The starting design is a nanobody that lies against MoaD, a molybdopterin synthase subunit from Acidiphilium, mainly through its CDR2 and CDR3 loops.

Target sequence: MKILYFAWLRERIGHAEDTIDPPDSVTTIGEMTEYLAGLSPAHQRAFANRDAIKTALDQVFAPPETPLGDARELAYFPPFTGG

Starting nanobody: QVQLVESGGGLAKPGGSLRLSCVATGTDISIGILGWYRQAPGKDRELVAEILSDGEANYADSVKGRFTISRDDAKNAVYLQMSDLKSEDTAVYYCNILIEEDIEGIGYLVRYWGQGTRVTVSS

Here is the predicted structure of the unmutated complex.
Amino acid sequence: MKILYFAWLRERIGHAEDTIDPPDSVTTIGEMTEYLAGLSPAHQRAFANRDAIKTALDQVFAPPETPLGDARELAYFPPFTGG
Amino acid sequence: QVQLVESGGGLAKPGGSLRLSCVATGTDISIGILGWYRQAPGKDRELVAEILSDGEANYADSVKGRFTISRDDAKNAVYLQMSDLKSEDTAVYYCNILIEEDIEGIGYLVRYWGQGTRVTVSS
């Protein structure tokens, strides 16, 4: 699975993407976020306020409880303003 | 029919300045992440600068301290002030908006590009 980081997330992590083969225990977006936060100190700092981060699974915005399924990419964004 | 139209490119001397403008129609830029990318001949398109709706800006290392991105939501426009231009800055510069579009209750990540404006820095 490809992980994409946008805006200040990309800057804080230091690169625009990771390629992750998640362990069997990681099945939802929220579980992936916890897994990614543990990869490095930079990831931990970037994900410190998870409520301020939006996620899109295969280009469709989805909440943390969403199963990863067979999705090919997961993108992380700071909050967008407006609707 | 989202359209992004860049302007302000042209020829500059090393050490010179240019101001790029991008005006959007068919979308409200206040809800998006706005950016400038560039593509030099024979190279991949690369991020130059981007700005969030709250005004936070991020820059490529190669342009930090020389370029400034800004937005004017009332004019539906994004700008790139380029200073201390170098020959390495020669490229086609593309305006970009990244937004969430809600279609029938489903939010989609959508990216729109302008057609580009050429910047040439030569002695």

Numbering runs sequentially along each chain rather than following an antibody scheme. All structures and changes in binding described here are predictions, not measurements.

In CDR3, G107 and L109 form backbone hydrogen bonds with the target's F61 and Q59, while L98 rests on the target's F6, F77 and F80. In CDR2, E50 forms a salt bridge with the target's R10, and L52 lies against the target's A7 and P78. CDR1 adds I31 and I33, on the target's T81 and F80 respectively.

## Step 1: CDR2 and CDR3

The edits are N to Y at position 58, E to F at 100 and L to H at 109. N58 grazes the target's A7, W8 and E11. E100 pairs with the target's K54 and touches F61, while L109 sits on the target's Q59, F61 and F77.

The variant ranks lower and has no reliable pose. Polar histidine may suit the aromatic patch poorly, but the edits cannot be judged separately.

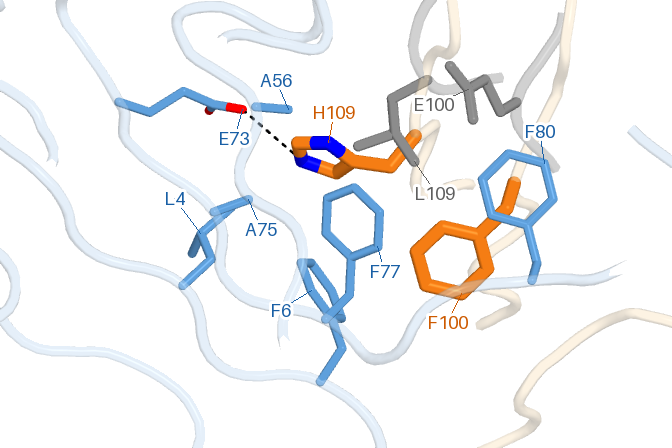
L to H at 109 and E to F at 100, with old side chains gray, new ones orange and target residues, including F6, F77 and F80, blue. Only one of the repeated predictions is pictured each time, with dashes for its possible hydrogen bonds; some don't hold up in repeat predictions, and the text doesn't count them.

## Step 2: positions 100 and 108

E to Q at position 100 removes the charge facing the target's K54, and Y to R at 108 replaces a ring lying on the target's V60.

Computed binding goes down. No convincing placement emerges, so there are no contacts to explain why.

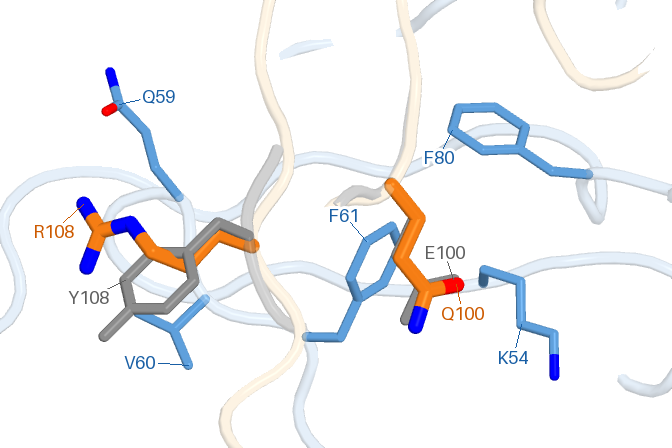
E to Q at 100 and Y to R at 108, near the target's K54, V60 and F61.

## Step 3: position 98

The only edit is L to D at position 98, where the leucine nestles among the target's F6, F77 and F80.

It is predicted to be deleterious, and the pose becomes uncertain. Burying a carboxylate among phenylalanines probably costs it its water without supplying a polar partner.

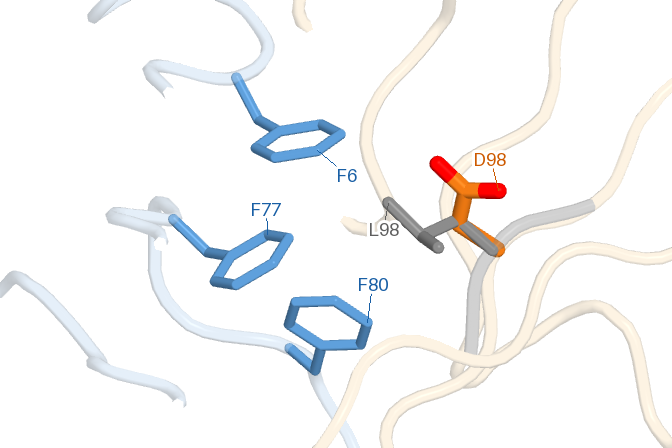
L to D at 98, with the target's F6, F77 and F80.

## Step 4: CDR1 and CDR3

This step combines G to S at position 32, E to Q at 100 and R to E at 111. G32 and R111 only brush the target's F80 and F6 respectively, and E100 holds the salt bridge to the target's K54.

The variant ranks higher and becomes the working design. The pose shifts: Q100 lies on the target's F61 and F80, E111 settles against F6, and S32 makes no lasting contact. The binder's E50 moves its hydrogen bond from the target's A7 backbone to that of W8. Closer packing on the aromatic patch may outweigh the lost salt bridge. E to Q also appeared in step 2, so it does not guarantee a gain.

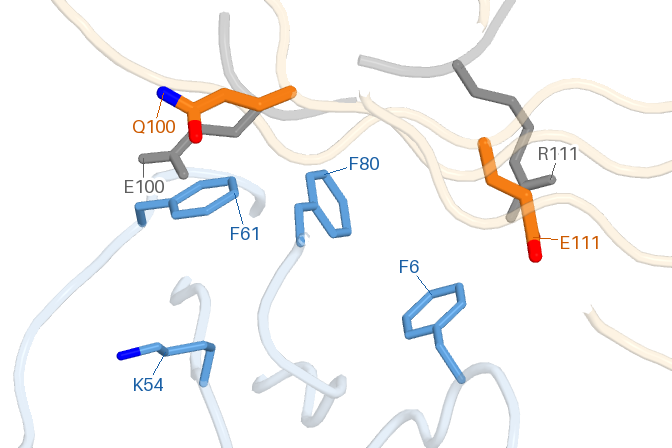
E to Q at 100 and R to E at 111, with the target's F6, K54, F61 and F80.

## Step 5: positions 99, 108 and 109

The edits are I to W at position 99, Y to Q at 108 and L to V at 109. I99 hardly reaches the target's F80, and Y108 covers its Q59 and V60. L109 now contacts the target's F6, A56, F61 and F77 while hydrogen bonding to Q59.

Computed binding drops sharply, with no dependable pose. Valine may be too short to fill the leucine's place, though either other edit could contribute.

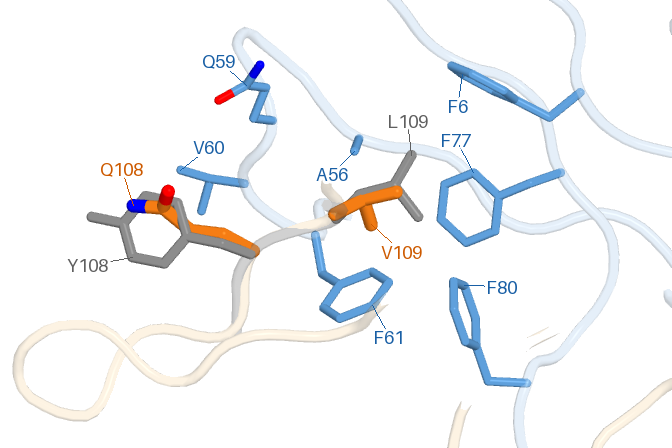
L to V at 109 and Y to Q at 108, with target residues including F6, V60, F61 and F77.

## Step 6: positions 109 and 111

L to T at position 109 and E to D at 111 shorten side chains that both touch the target's F6.

The pair is predicted to be very damaging, and the nanobody finds no clear position. Threonine's smaller, more polar side chain plausibly leaves the hydrophobic patch poorly covered.

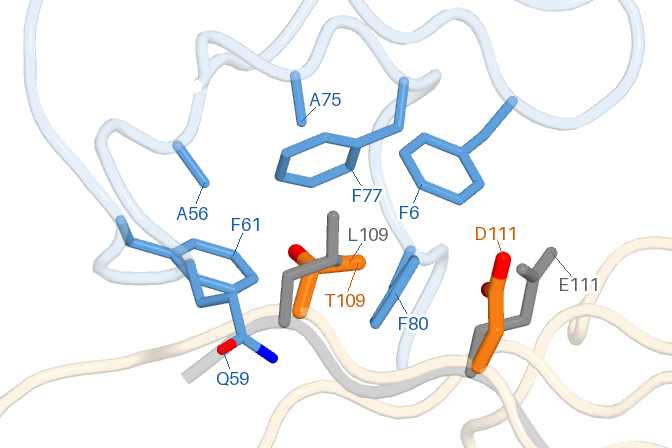
L to T at 109 and E to D at 111, near the target's F6, F61 and F77.

## Step 7: positions 53, 100 and 108

Here the edits are S to T at position 53, Q to L at 100 and Y to N at 108. S53 skims the target's T81, Q100 rests on its F61 and F80, and Y108 on its Q59 and V60.

This combination is predicted to impair binding. T53 gains hydrogen bonds to the target's F80 backbone, but L100 loses the target's F61, N108 barely reaches its old partners, and E50 loses its bond to the target's W8. The losses apparently outweigh the gains.

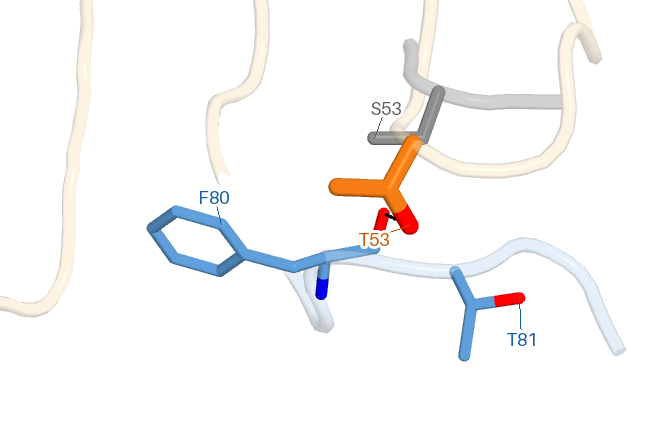
S to T at 53, beside the target's F80 and T81.

## Step 8: positions 98, 107 and 109

L to D at position 98 comes with G to Q at 107 and L to W at 109. Both leucines lie on the target's phenylalanines, and G107 bonds to the target's F61 backbone.

The result ranks far lower and lacks a trustworthy pose. D98 was already unfavorable alone, and a bulky tryptophan may add crowding.

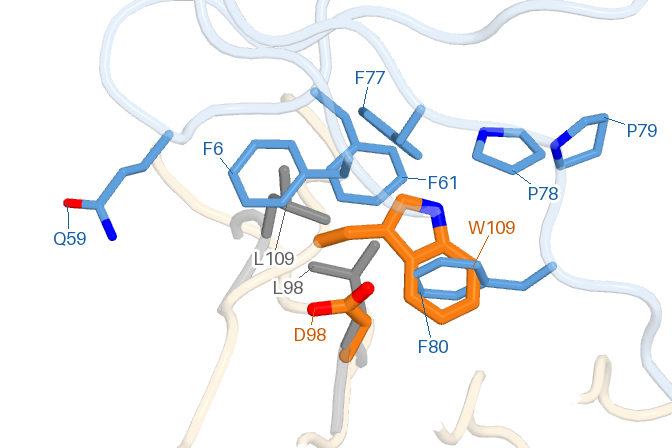
L to W at 109 and L to D at 98, with the target's F6, F61, F77 and F80.

## Step 9: position 108

Y to R at position 108 is now made alone, replacing the ring on the target's Q59 and V60.

The edit is predicted to be neutral and is not kept. R108 still lies on the target's V60, suggesting that arginine's long hydrocarbon stem can stand in for the ring.

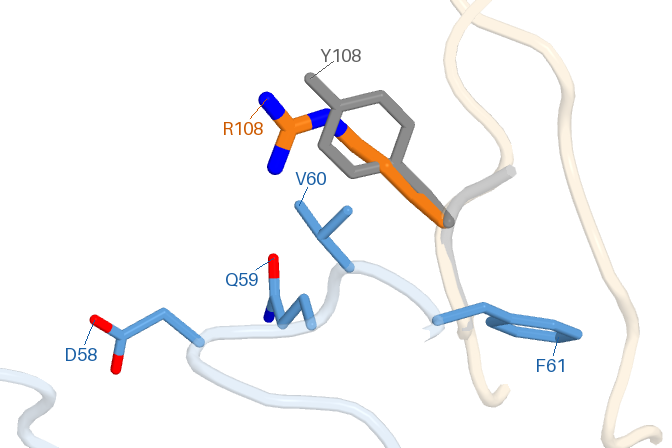
Y to R at 108, alongside the target's D58, Q59, V60 and F61.

## Step 10: positions 54, 109 and 111

The edits are D to L at position 54, L to N at 109 and E to D at 111. D54 touches the target's T81, L109 fills the aromatic patch, and E111 meets the target's F6.

Computed binding falls steeply, and no pose is well supported. A polar residue at 109 is again a suspect, but this variant also shares D111 with step 6.

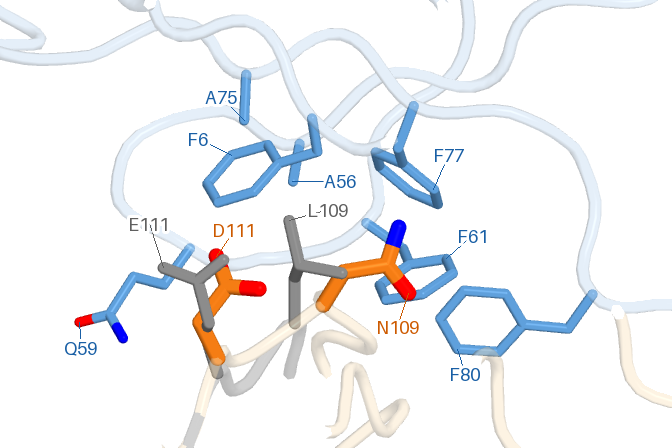
L to N at 109 and E to D at 111, facing the target's F6, F61 and F77.

## Step 11: positions 100, 108 and 109

Q to D at position 100, Y to G at 108 and L to M at 109 alter residues that together cover the target's F80, Q59, V60 and F61.

They are predicted to impair binding severely, leaving the placement unresolved. Methionine is a mild substitute for leucine, so the new charge at 100 or the missing side chain at 108 may matter as much.

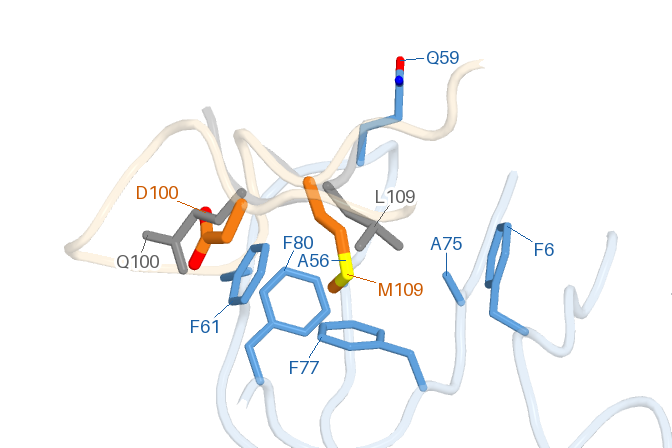
L to M at 109 and Q to D at 100, with the target's F6, F61, F77 and F80.

## Step 12: position 107

The edit is G to L at position 107, where glycine offers the target's F61 only a backbone hydrogen bond.

This is predicted to improve binding and joins the working design. L107 keeps the bond and also leans on the target's F61. Because the edit stands alone, that added contact is a likely explanation.

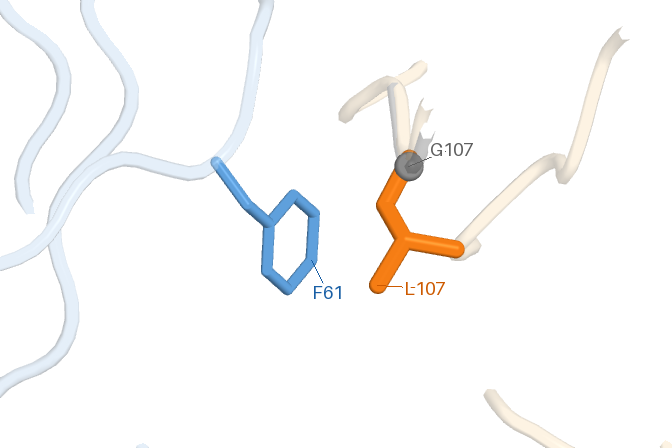
G to L at 107, next to the target's F61.

## Step 13: positions 98, 106 and 107

The edits are L to I at position 98, I to Y at 106 and L to V at 107. L98 contacts the target's F6 and F80, I106 its V60, and L107 its F61.

The variant ranks much lower, without a credible pose. All the replacements are largely hydrophobic, so shape may be the problem: isoleucine and valine branch close to the backbone, and tyrosine adds bulk.

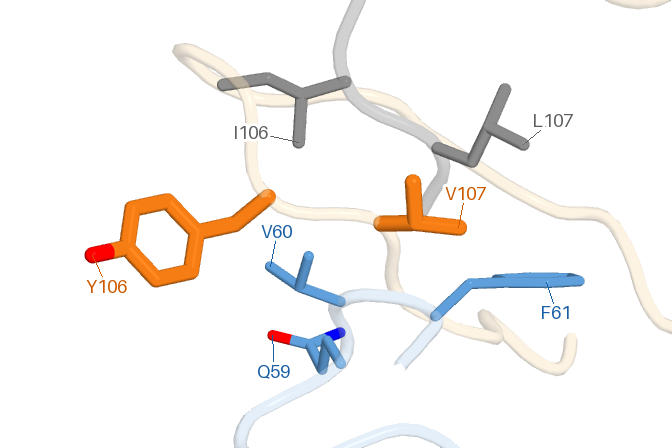
L to V at 107 and I to Y at 106, by the target's Q59, V60 and F61.

## Step 14: positions 32, 33 and 100

This step makes S to D at position 32, I to V at 33 and Q to E at 100. S32 grazes the target's F80, I33 touches its P78 and F80, and Q100 its F61 and F80.

The set is predicted to be strongly deleterious. V33 loses the target's P78 and the binder's I31 leaves F80, although Y37 and S53 gain hydrogen bonds to the target's backbone. Thinner packing and new negative charges near the target's F80 could both be responsible.

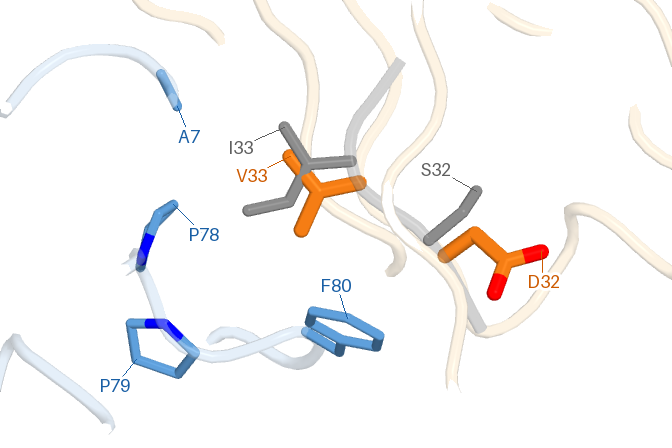
I to V at 33 and S to D at 32, with the target's A7, P78, P79 and F80.

## Step 15: positions 50 and 58

E to G at position 50 accompanies N to Y at 58. E50 touches the target's W8 and bonds to its backbone, whereas N58 has no stable contact.

Computed binding goes up, and both edits enter the working design. G50 makes no steady contact, but Y58 lies on the target's A7 and W8. The binder's L52 reaches the target's W8 and P78, and framework R45 bonds to its R10, while a few contacts elsewhere lapse. Removing the glutamate may make room for hydrophobic packing around the tryptophan.

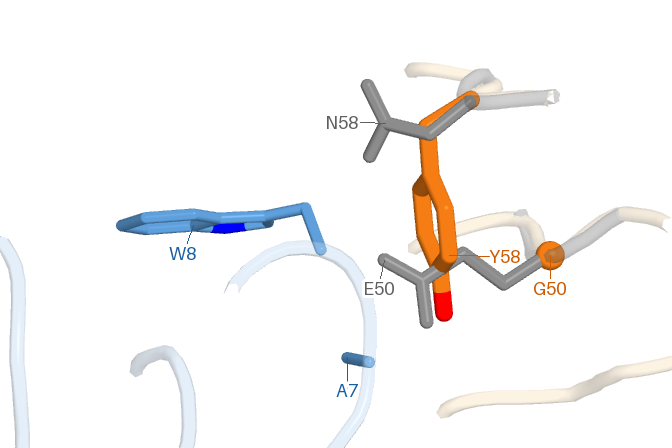
N to Y at 58 and E to G at 50, around the target's A7 and W8.

## Step 16: positions 99, 107 and 108

The edits are I to G at position 99, L to S at 107 and Y to R at 108. I99 scarcely meets the target's F80, L107 bonds to and rests on its F61, and Y108 touches its V60.

Together they are predicted to be advantageous and are carried forward. The contacts are essentially unchanged and do not explain the gain. S107 still touches the target's F61, so a large side chain seems unnecessary there.

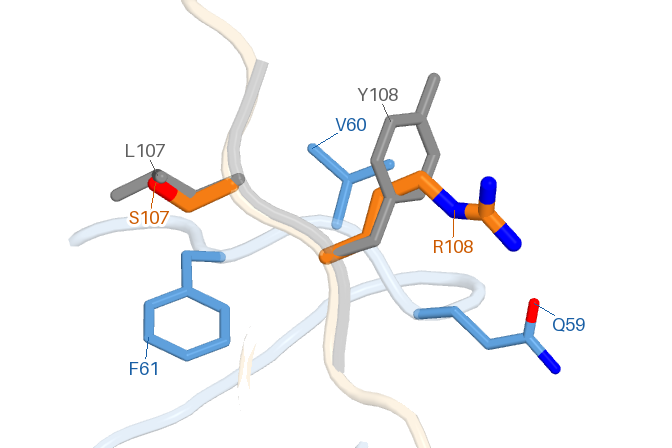
L to S at 107 and Y to R at 108, with the target's Q59, V60 and F61.

## Step 17: position 108

R to Y at position 108 restores the original residue where arginine lies on the target's V60.

The variant ranks about the same, so the working design keeps R108. Tyrosine makes the same contact, implying that the gain in step 16 came from position 99, position 107 or both.

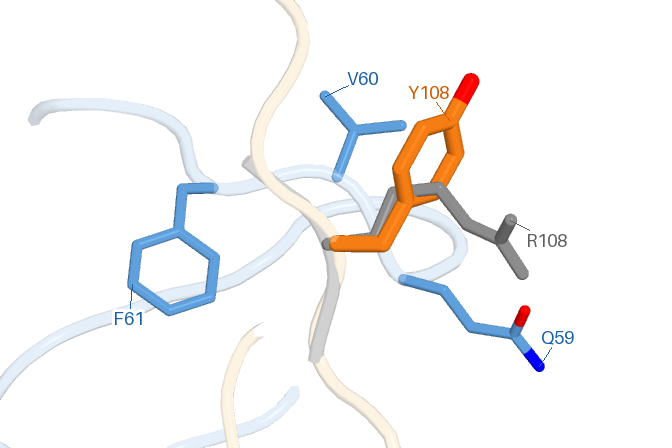
R to Y at 108, near the target's Q59, V60 and F61.

## Step 18: positions 52, 53 and 107

The edits are L to D at position 52, S to A at 53 and S to A at 107. L52 lies on the target's W8 and P78, S53 bonds to its F80 backbone, and S107 bonds to and touches its F61.

The combination is predicted to be beneficial and becomes the working design. D52 makes only glancing contacts, A53 bonds backbone to backbone with the target's F80, and A107 preserves the F61 interactions. The binder's I33 and L47 now meet the target's W8, and Y37 bonds to its A7 backbone. The binder's D61 also no longer sits close to the target's like-charged E11. This resettling may explain the gain, though no single edit can be credited.

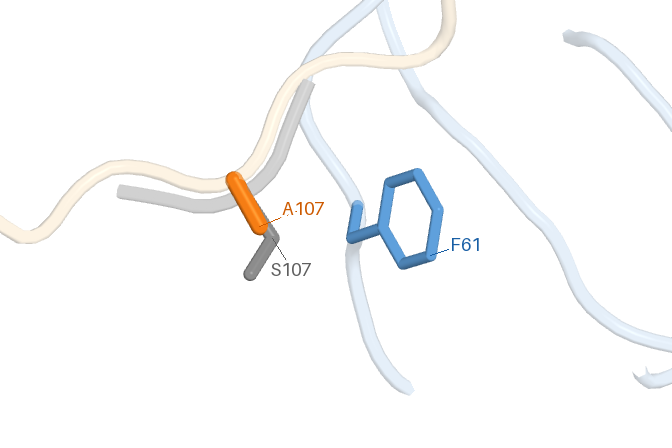
S to A at 107, against the target's F61.

## The resulting design

The design from step 18 is the best overall. It ranks far higher than the start, has a confidently predicted interface, and carries the edits of steps 4, 15, 16 and 18, with alanine the last of several residues at 107.

Final nanobody: QVQLVESGGGLAKPGGSLRLSCVATGTDISISILGWYRQAPGKDRELVAGIDADGEAYYADSVKGRFTISRDDAKNAVYLQMSDLKSEDTAVYYCNILGQEDIEGIARLVEYWGQGTRVTVSS

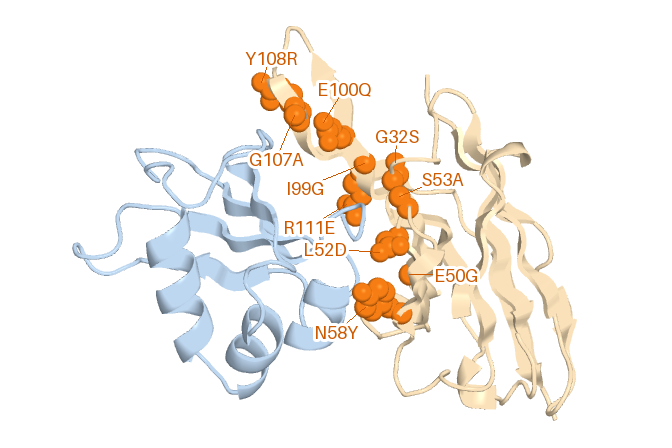
The final complex, with the target pale blue, the binder pale orange and side chains that differ from the start as orange spheres.

## What this target wants

The predictions favor hydrophobic cover for the target's F6, F61, F77 and F80, supplied chiefly by the binder's L98 and L109, with uncharged Q100 alongside. Aspartate at 98 is unfavorable on its own. Every variant that replaced L109 ranks lower, although each carried other edits too.

They also favor CDR3 backbone hydrogen bonds to the target's Q59 and F61. At binder position 107, leucine, serine and alanine all touch the target's F61 in higher-ranking designs, while glutamine and valine appear only in lower-ranking combinations. At 108, tyrosine and arginine serve about equally against the target's V60.

Around the target's W8, the favored arrangement is glycine at binder position 50, with I33, L47 and Y58 surrounding the ring. The binder's A53 and D54 hold the backbone of the target's tail at F80 and G82. The starting salt bridges appear dispensable. What the predictions suggest avoiding is charge buried among the phenylalanines, and changes to the size or branching of the leucines that cover them.